Antibody replacements against a Bifidobacterium IrrE-like protein

The target is an IrrE N-terminal-like domain-containing protein from Bifidobacterium, and the sequence used may be a single domain of it.

Target sequence: MIDIESLAWTWARVVTLPMEVGIQGAFDRDTSTIFLADDLSDVQRSCVLAHEISHAKHRDHGCYGHGSPMERRADMDAARLLINPFEYAAAEVVCDNAIWLARELNVMPYIVHAYREWLYEHPEKANNLCRFDYF

Starting antibody Fv: VH: EVQLVQSGAEVKKPGESLKISCKGSGYSFTGYLIGWVRQMPGKGLEWMGIIDLDDSETRYSPSFQGQVTISADKSITTAYLQWSSLKASDTAMYYCARNEVYGNANRYDLWGQGTLVTVSS VL: DIVMTQTPLSSPVTLGQPASISCRSSQSLYAPTKGNLLSWLQQRPGQPPRLLIYEASNRFSGVPDRFSGSGAGTDFTLKISRVEAEDVGVYYCMQLWDPTRTFGGGTKVEIK

A model of the two together, with the target as the first chain:
């Protein structure tokens, strides 16, 4: 498993602080800083970090727009960081319910949805990544 | 055995292009990045930038932005450092290093043997 | 960029005696969830650098226990309790707090 905390510090500074209700994380391009709410569970923190790493790597403008192309990419990038494709395939054979899969894979449900969306759009890449993943 | 193996020494003239390589062997690519470090003759270490081998995303030191290109070919586990037009001041030893992200620390735990680049008229 | 200042520039030492190397950063390297993001590297003559200490005080695998790191915030120290001939080389501190990584200027350890 990738150490998501160490990976975040590669691309950005990381600051944890109280944030407004409904805001779990943010990325500020000008200071290269990821901000995280201080009341997240470990699973939530990992998912929010993975999402914000995508913004940091791409130096995205800090637009808070649900459903935007940058937010959609960030969720898909987070899903690819957090979900091992072999573990996903094995778990999905047992049960394909997204909430069950999220518990089994130790991620938030929206990460499972993002992973599925990525697989749907990239079937050839998903096959290659799963088959020759050195992780 | 886990290794980063770099391409051999280069002797070039100003204005020539050059691409040097850093190939990883004997390990998994999970959560790992390749950084490039310059050491000018008799001088210390300078961090040039880093690349994620999975998606080829890069970050450059401001001092090297626009001066070099860092790239990768995931299919052969190789990172590259490239100049379009060499200068005499590019004469240096160049190291690649793995940015370790497994465990509790972000660290450079594995280094290539170095590639000496000499640029002279 | 975070400026890293090492002292001394050169440390000639009698075999078996201790050596102490200082590194000062232009700002705190403390990260609440990761600790102090400072590493120490050794570069023996003609060799690439190798990792000695990470997160200020943790010895990397295979590093002899005569090497120890200490410090926090902006001030860090690498100590070699009993210098051996194989310890000759240049030692660098490196900060990993800022995505633009920077190194200290180096400290040459040599046998007097």
């Amino acid at each position: 498993m990738i150490d998501i905390e160490s990976l975040a510090w590669t691309w950005a500074r990381v600051v944890t602080l109280p944030m407004e209700v409904g805001i779990q994380g943010a990325f500020d391009r000008d200071t290269s800083t990821i901000f995280l709410a201080d009341d997240l569970s470990d699973v939530q923190r990992s998912c929010v970090l993975a999402h914000e790493i995508s913004h940091a790597k791409h130096r995205d403008h800090g637009c808070y727009g649900h459903g935007s192309p940058m937010e959609r990419r960030a969720d898909m990038d987070a899903a690819r960081l957090l979900i091992n494709p072999f573990e996903y395939a094995a778990a999905e054979v047992v049960c394909d319910n997204a909430i069950w899969l999220a518990r089994e894979l130790n991620v938030m449900p929206y990460i499972v949805h993002a992973y599925r969306e990525w697989l749907y759009e990239h079937p050839e890449k998903a096959n290659n990544l799963c088959r020759f993943d050195y992780f | 055995e886990v290794q980063l193996v770099q391409s051999g020494a280069e002797v070039k003239k100003p204005g020539e292009s050059l691409k040097i390589s850093c190939k990883g062997s004997g390990y998994s690519f999970t959560g790992y990045l390749i950084g490039w470090v310059r050491q000018m003759p008799g001088k210390g270490l300078e961090w040039m930038g880093i690349i994620d081998l999975d998606d080829s995303e890069t970050r450059y030191s401001p001092s090297f932005q626009g001066q070099v290109t860092i790239s990768a070919d995931k299919s052969i586990t190789t990172a590259y450092l490239q100049w379009s037009s060499l200068k005499a001041s590019d004469t240096a030893m160049y190291y690649c290093a793995r940015n370790e992200v497994y465990g509790n620390a972000n660290r450079y735990d594995l280094w290539g043997q170095g590639t000496l680049v000499t640029v002279s008229s | 960029d975070i400026v890293m200042t090492q002292t001394p520039l050169s440390s000639p030492v009698t075999l078996g005696q201790p050596a102490s190397i200082s590194c000062r950063s232009s700002q705190s390297l403390y990260a609440p969830t990761k600790g102090n993001l400072l590493s120490w590297l050794q570069q023996r003559p003609g060799q690439p650098p190798r990792l000695l200490i990470y997160e200020a005080s943790n010895r990397f695998s295979g590093v002899p226990d005569r090497f120890s790191g200490s410090g926090a915030g902006t001030d860090f120290t690498l100590k070699i309790s009993r210098v051996e001939a194989e310890d000759v080389g240049v030692y660098y501190c490196m900060q990993l707090w800022d995505p633009t990584r920077t190194f200290g200027g180096g400290t040459k350890v040599e046998i007097k």

The site is largely helical. It takes in the target's N-terminal stretch, including Ser6, Trp9, Thr10 and Trp11 on a helix and Arg13 on the following strand, along with the helical residues Lys57 and His58. Antibody residues are marked VH or VL and numbered sequentially along each chain.

All structures and binding effects described here come from computer modelling, and none is measured. Each trial makes one or more replacements in the reference, the best design so far, which at first is the starting Fv.

What does VH Gly31Leu do in CDR-H1?

Prediction: Binding is expected to stay about the same, and the reference is unchanged. The glycine only grazes target Ile2, and the leucine finds no steady partner. VH Ile50 gains contact with target Trp11, without evident benefit.

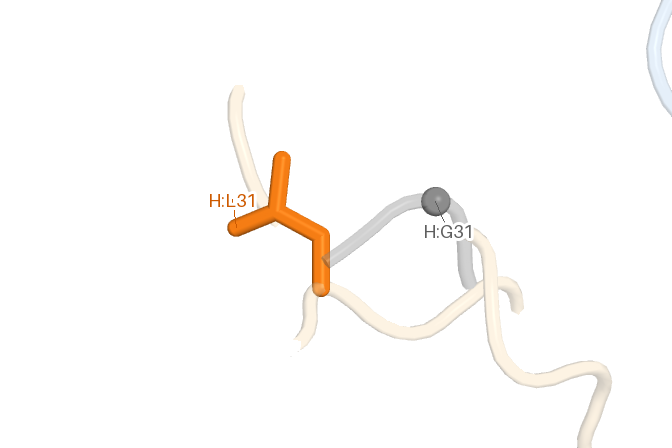
VH Gly31Leu, with the old binder laid onto the new pose and no target residue near enough to draw; close-ups show old side chains in gray, new ones in orange and target residues in blue. Each close-up shows one of several predicted models, with close polar atoms joined by dashes; only those that persist from model to model count as bonds in the text.

How does VH Asp52Leu fare in CDR-H2?

Prediction: This variant is predicted to bind far more weakly and is dropped. The aspartate lies against target Trp11 and Lys57 and forms a salt bridge with the lysine. Leucine is similar in shape but uncharged, so losing that bridge is a plausible cause. The variant cannot be placed reliably on the target, which leaves its contacts unknown.

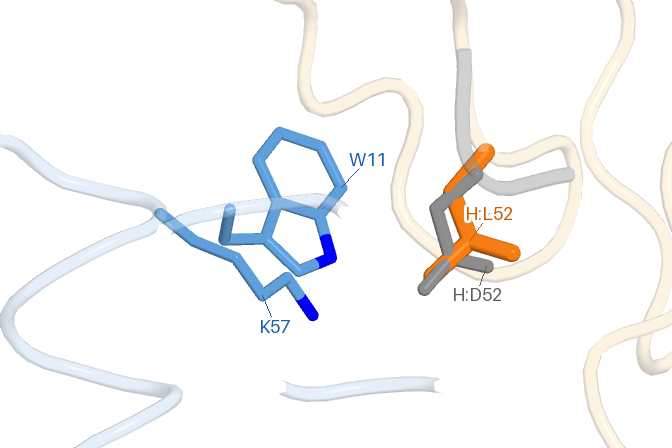
VH Asp52Leu with target Trp11 and Lys57.

What happens with VH Leu33Phe/Asp54Glu, in CDR-H1 and CDR-H2?

Prediction: The pair is predicted to bind worse, so neither replacement is kept. VH Leu33 touches target Trp11, and phenylalanine also reaches Leu7 and Thr10. VH position 54 has no lasting contact with either acid in place. Meanwhile, VH Asn106 loses its hydrogen bonds to target Thr10 and the Ser6 backbone. The ring may disturb these polar contacts, though the trial cannot separate the two replacements.

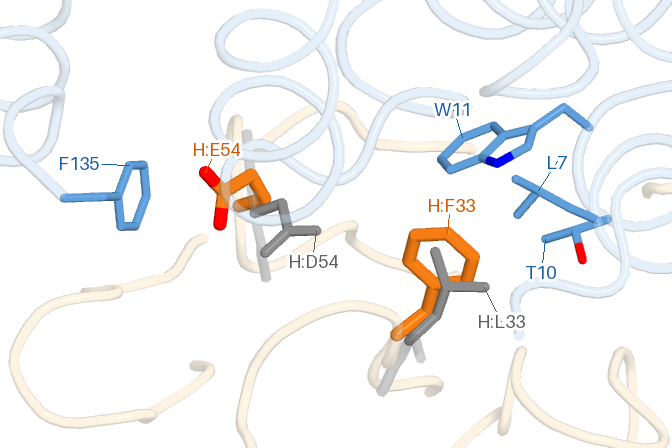
VH Leu33Phe/Asp54Glu with target Leu7, Thr10, Trp11 and Phe135.

What comes of VH Arg59Leu/VL Leu37Met, in CDR-H2 and CDR-L1?

Prediction: The design is predicted to bind more tightly and becomes the reference. VH Arg59 rests on target Trp11 and hydrogen-bonds to the backbone of Trp11 and Ala56, but it also sits near the target's own Arg59, another positive charge. Leucine gives up the hydrogen bonds, keeps the Trp11 contact and removes the like-charge pairing.

VL Met37 meets target Trp9 as the leucine did, while VL Thr33 now settles against target Glu5 and VL Lys34 against Trp9. Relief of repulsion and a closer CDR-L1 fit could both contribute, and neither replacement can be credited alone.

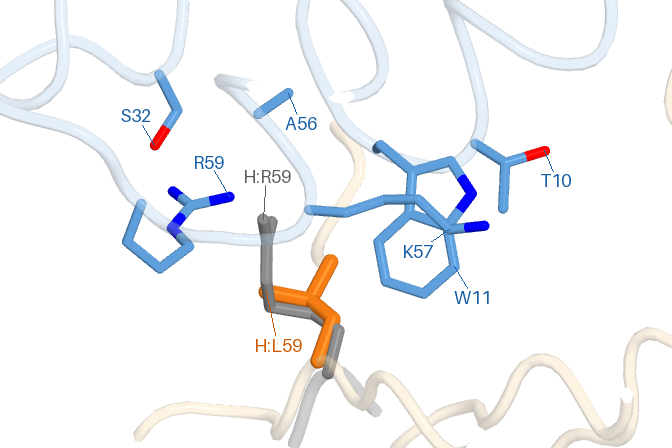
VH Arg59Leu with target Thr10, Trp11, Ala56, Lys57 and Arg59.

What is the effect of VL Trp97Phe in CDR-L3?

Prediction: With phenylalanine the Fv is predicted to bind better, and the replacement is carried forward. Both rings contact target Trp9 and Arg13. Around the smaller one, VL Gln27 gains a hydrogen bond to Arg13 and VL Asp98 fits against that same arginine, although VL Lys34 loses its salt bridge to target Asp3. The smaller ring may let its neighbors close around Arg13 while preserving aromatic contact.

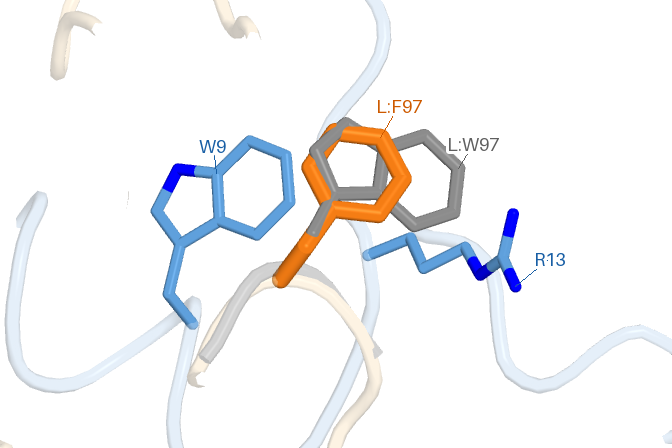
VL Trp97Phe with target Trp9 and Arg13.

How does the design respond to VH Glu57Ile in CDR-H2?

Prediction: Tighter binding is predicted, making this the new reference. The glutamate touches target Lys57 and hydrogen-bonds to His58. Isoleucine cannot make that bond, but it lies against target Trp11, Lys57 and His58 together. A branched hydrocarbon seems to suit the surface formed by those rings and the lysine's carbon chain.

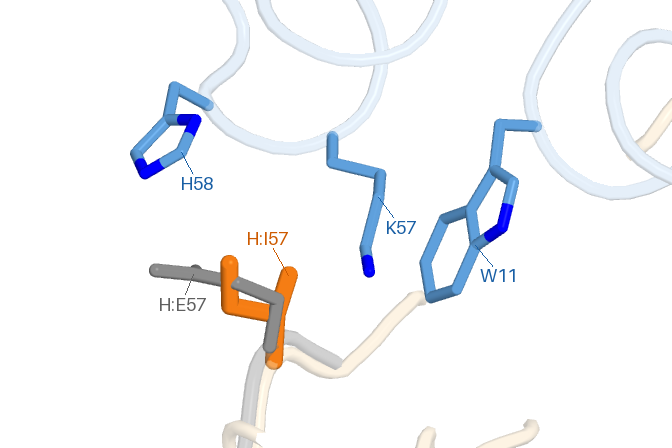
VH Glu57Ile with target Trp11, Lys57 and His58.

What does VL Gln27Trp/Pro99Met do, in CDR-L1 and CDR-L3?

Prediction: This combination is predicted to bind more weakly and is set aside. The tryptophan loses the glutamine's hydrogen bond to target Arg13 and makes no stable contact of its own. The proline touches target Trp11 and Ala12, whereas methionine keeps Trp11 and trades Ala12 for target Ser32 and Arg59.

Close contact is also lost between VH Asp52 and target Trp11, VL Lys34 and target Trp9, and VL Asp98 and target Arg13. The missing hydrogen bond, a loop loosened by removing proline, or both could be responsible.

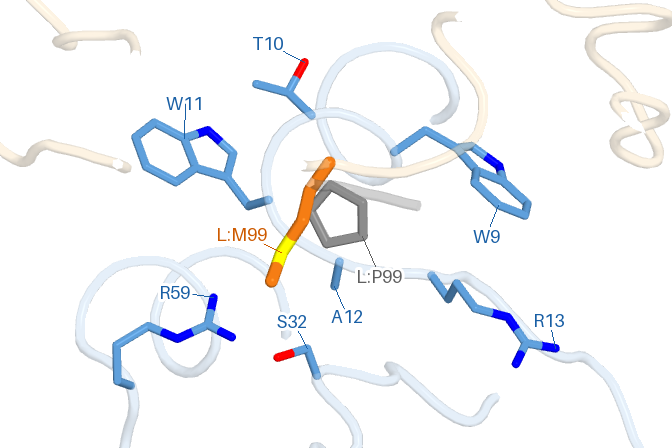
VL Pro99Met with target Trp11, Ala12, Ser32 and Arg59 among the residues drawn.

What about VL Phe97Tyr in CDR-L3?

Prediction: The variant is predicted to bind about as well as the reference, which keeps its phenylalanine. Tyrosine meets the same target residues, Trp9 and Arg13. The ring appears to do the work, with the added hydroxyl simply tolerated.

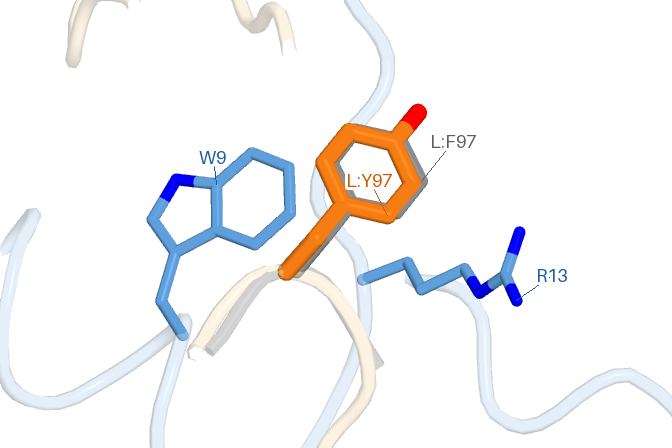
VL Phe97Tyr with target Trp9 and Arg13.

How does VL Met37Tyr fare in CDR-L1?

Prediction: It is predicted to bind worse, and methionine stays. Either side chain touches target Trp9, but with tyrosine VL Lys34 no longer rests on Trp9, nor VL Asp98 on target Arg13. A bulky, rigid ring may fit less easily here than an aliphatic chain and so displace nearby contacts.

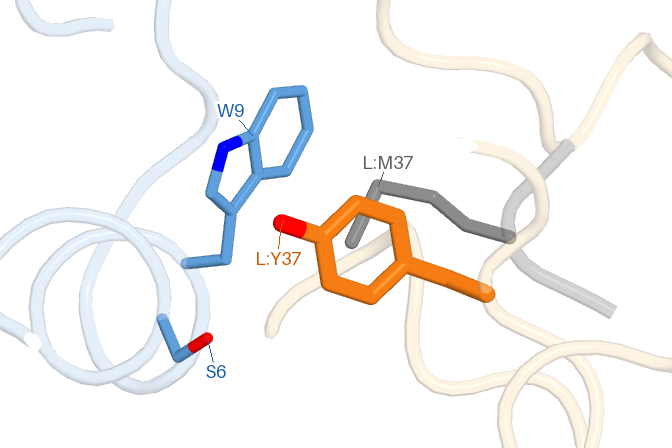
VL Met37Tyr with target Ser6 and Trp9.

What follows from VL Phe97Asp in CDR-L3?

Prediction: Far weaker binding is predicted, so the reference stands. Aspartate forms a salt bridge with target Arg13 but gives up the ring's packing against Trp9 and Arg13. The arginine also loses its hydrogen bond with VL Gln27 and its close fit with VL Asp98. A complementary charge apparently cannot make up for the aromatic surface.

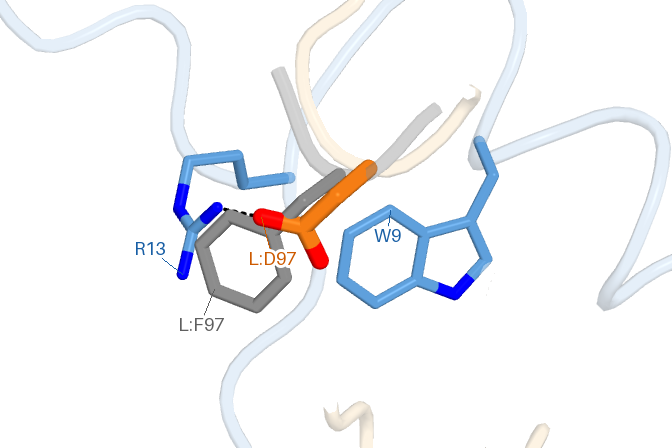
VL Phe97Asp with target Trp9 and Arg13.

What does VL Phe97Asn do at the same position?

Prediction: This design too is predicted to bind far worse and is discarded. Asparagine only brushes target Trp9 and Arg13. The same VL Gln27 and Asp98 contacts disappear, as does that of VL Lys34 with Trp9. Since a neutral small side chain also fares badly, the missing ring is a likelier explanation for both results than the aspartate's charge.

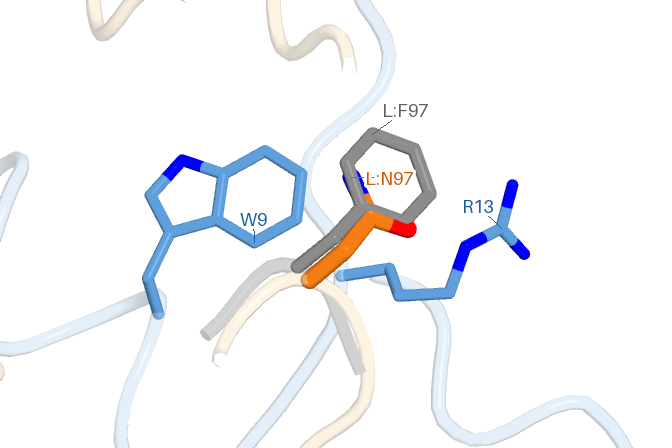
VL Phe97Asn with target Trp9 and Arg13.

What happens with VH Arg107Ser in CDR-H3?

Prediction: Modelled binding is essentially unchanged, and the arginine is retained. Neither side chain engages the target steadily, which probably explains why such a change in size and charge matters so little.

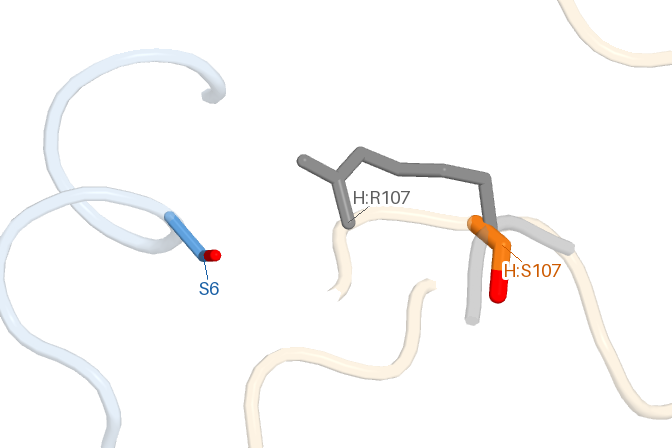
VH Arg107Ser with target Ser6.

What is the effect of VL Thr33Lys in CDR-L1?

Prediction: The Fv is predicted to bind much as before, so the replacement is not adopted. Threonine hydrogen-bonds to target Glu5. Lysine instead lies along target Glu5 and Arg45, bringing its positive charge near the arginine's. The added contact may be offset by repulsion and the lost hydrogen bond.

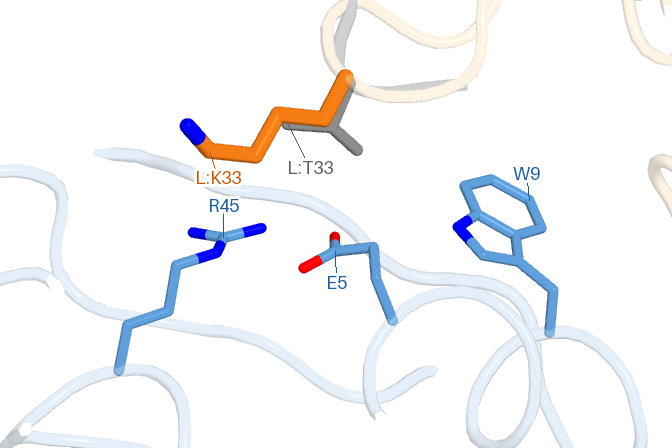
VL Thr33Lys with target Glu5, Trp9 and Arg45.

How does the design respond to VL Arg101Lys in CDR-L3?

Prediction: No clear change in binding is predicted, and the reference remains. Lysine preserves the arginine's hydrogen bond to the backbone of target Trp9, although VL Asp98 fits less closely against target Arg13. Either long, basic donor seems able to serve.

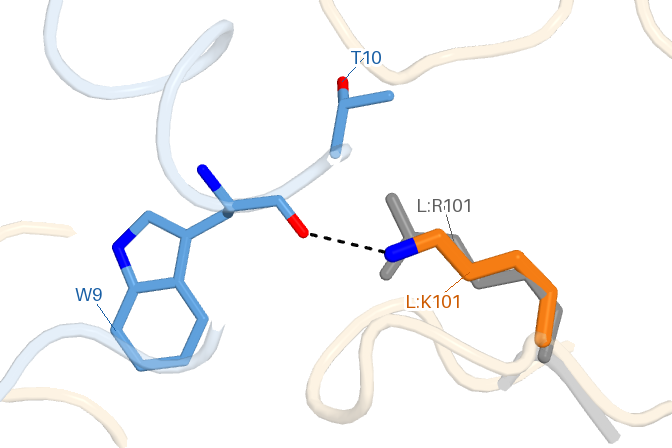
VL Arg101Lys with target Trp9 and Thr10.

What comes of VH Tyr27Phe/Arg107Tyr, in CDR-H1 and CDR-H3?

Prediction: The pair is predicted to bind more weakly and is not kept. VH Tyr27 has a glancing contact with target Phe135 that phenylalanine does not sustain, and VH position 107 has no steady partner before or after. VH Leu33 and Ile50 even gain contact with target Trp11. The contacts do not explain this result.

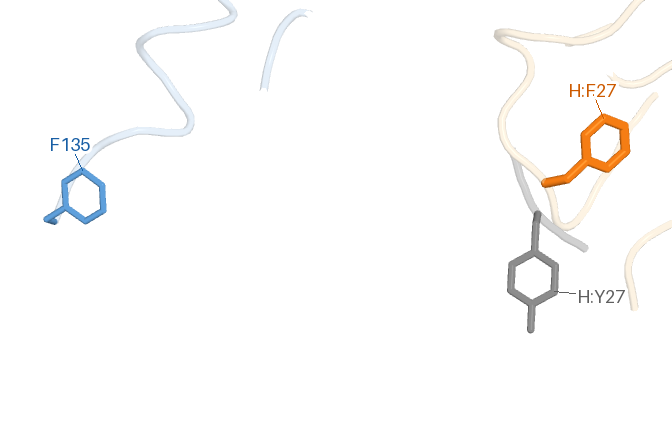
VH Tyr27Phe with target Phe135.

What does VH Asp52Tyr/Leu59Arg do in CDR-H2?

Prediction: The variant is predicted to bind far worse, leaving the reference in place. Tyrosine still touches target Trp11 and Lys57 but cannot form the aspartate's salt bridge. The restored arginine keeps the Trp11 contact and regains its backbone hydrogen bonds to target Trp11 and Ala56, along with its closeness to target Arg59. Both replacements plausibly worsen the charge match with this basic patch, in unknown proportions.

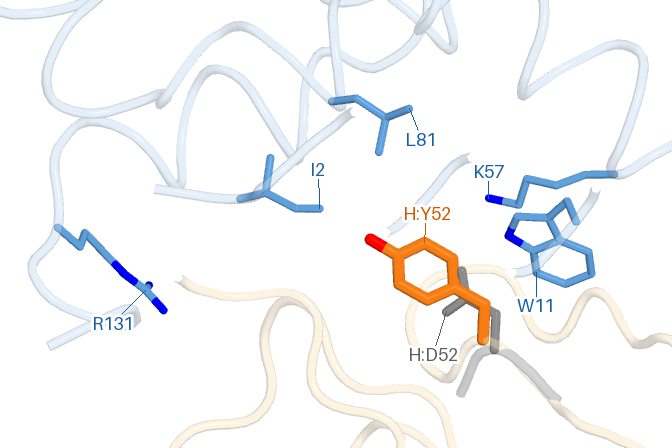
VH Asp52Tyr with target Ile2, Trp11, Lys57, Leu81 and Arg131.

How does VH Asp55Ser fare in CDR-H2?

Prediction: With serine the design is predicted to bind more weakly, so aspartate is retained. The aspartate forms a salt bridge with target Lys57, which the shorter, neutral serine hardly reaches. This suggests that the bridge contributes even with VH Asp52 still present.

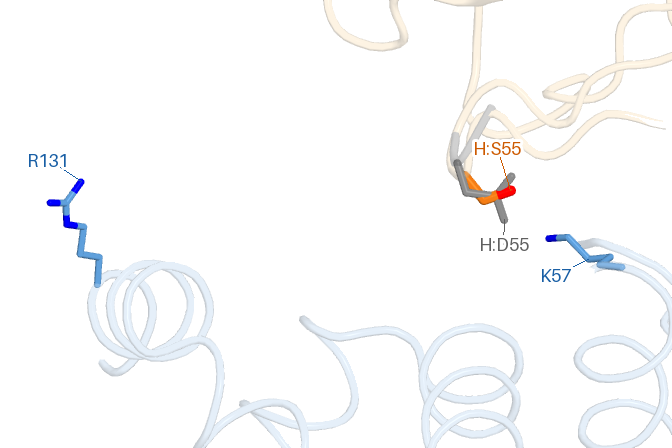
VH Asp55Ser with target Lys57 and Arg131.

The best design overall carries VH Glu57Ile/Arg59Leu and VL Leu37Met/Trp97Phe. It is predicted to bind far better than the starting Fv, and its interface is modelled with confidence.

Final sequence: VH: EVQLVQSGAEVKKPGESLKISCKGSGYSFTGYLIGWVRQMPGKGLEWMGIIDLDDSITLYSPSFQGQVTISADKSITTAYLQWSSLKASDTAMYYCARNEVYGNANRYDLWGQGTLVTVSS VL: DIVMTQTPLSSPVTLGQPASISCRSSQSLYAPTKGNMLSWLQQRPGQPPRLLIYEASNRFSGVPDRFSGSGAGTDFTLKISRVEAEDVGVYYCMQLFDPTRTFGGGTKVEIK

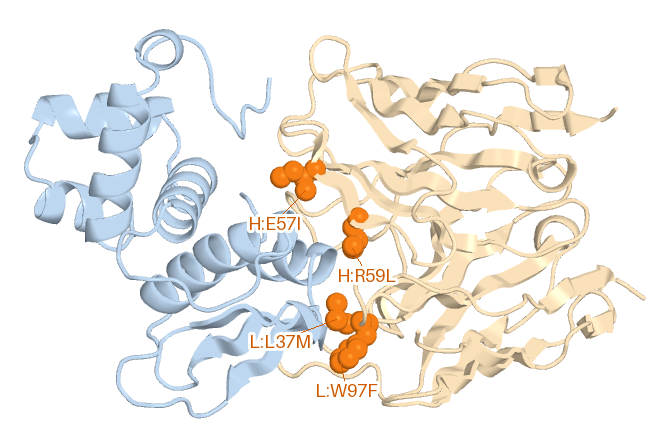
The whole final complex, with the target in pale blue, the binder in pale orange and side chains that differ from the start as orange spheres.

What does this target want from a binder?

Around target Trp11, Lys57 and His58, the predictions favor aspartates at VH 52 and 55 to pair with the lysine, beside aliphatic side chains at VH 57 and 59. Around target Trp9 and Arg13, they favor phenylalanine or tyrosine at VL 97, and methionine over tyrosine at VL 37. The gain from VH Leu59 and VL Met37 is seen only with the two together. Either arginine or lysine at VL 101 supplies the hydrogen bond to the target Trp9 backbone. In the final model, VH Asn99 also hydrogen-bonds to target Thr10, and the VH Val101 backbone to that of target Asp3, though no trial tests these positions.

The predictions argue against removing the acids that face target Lys57, putting a small polar residue at VL 97 and, less certainly, placing a positive charge near target Arg59. Extra bulk or a new salt bridge is not favored when it costs the surrounding contacts.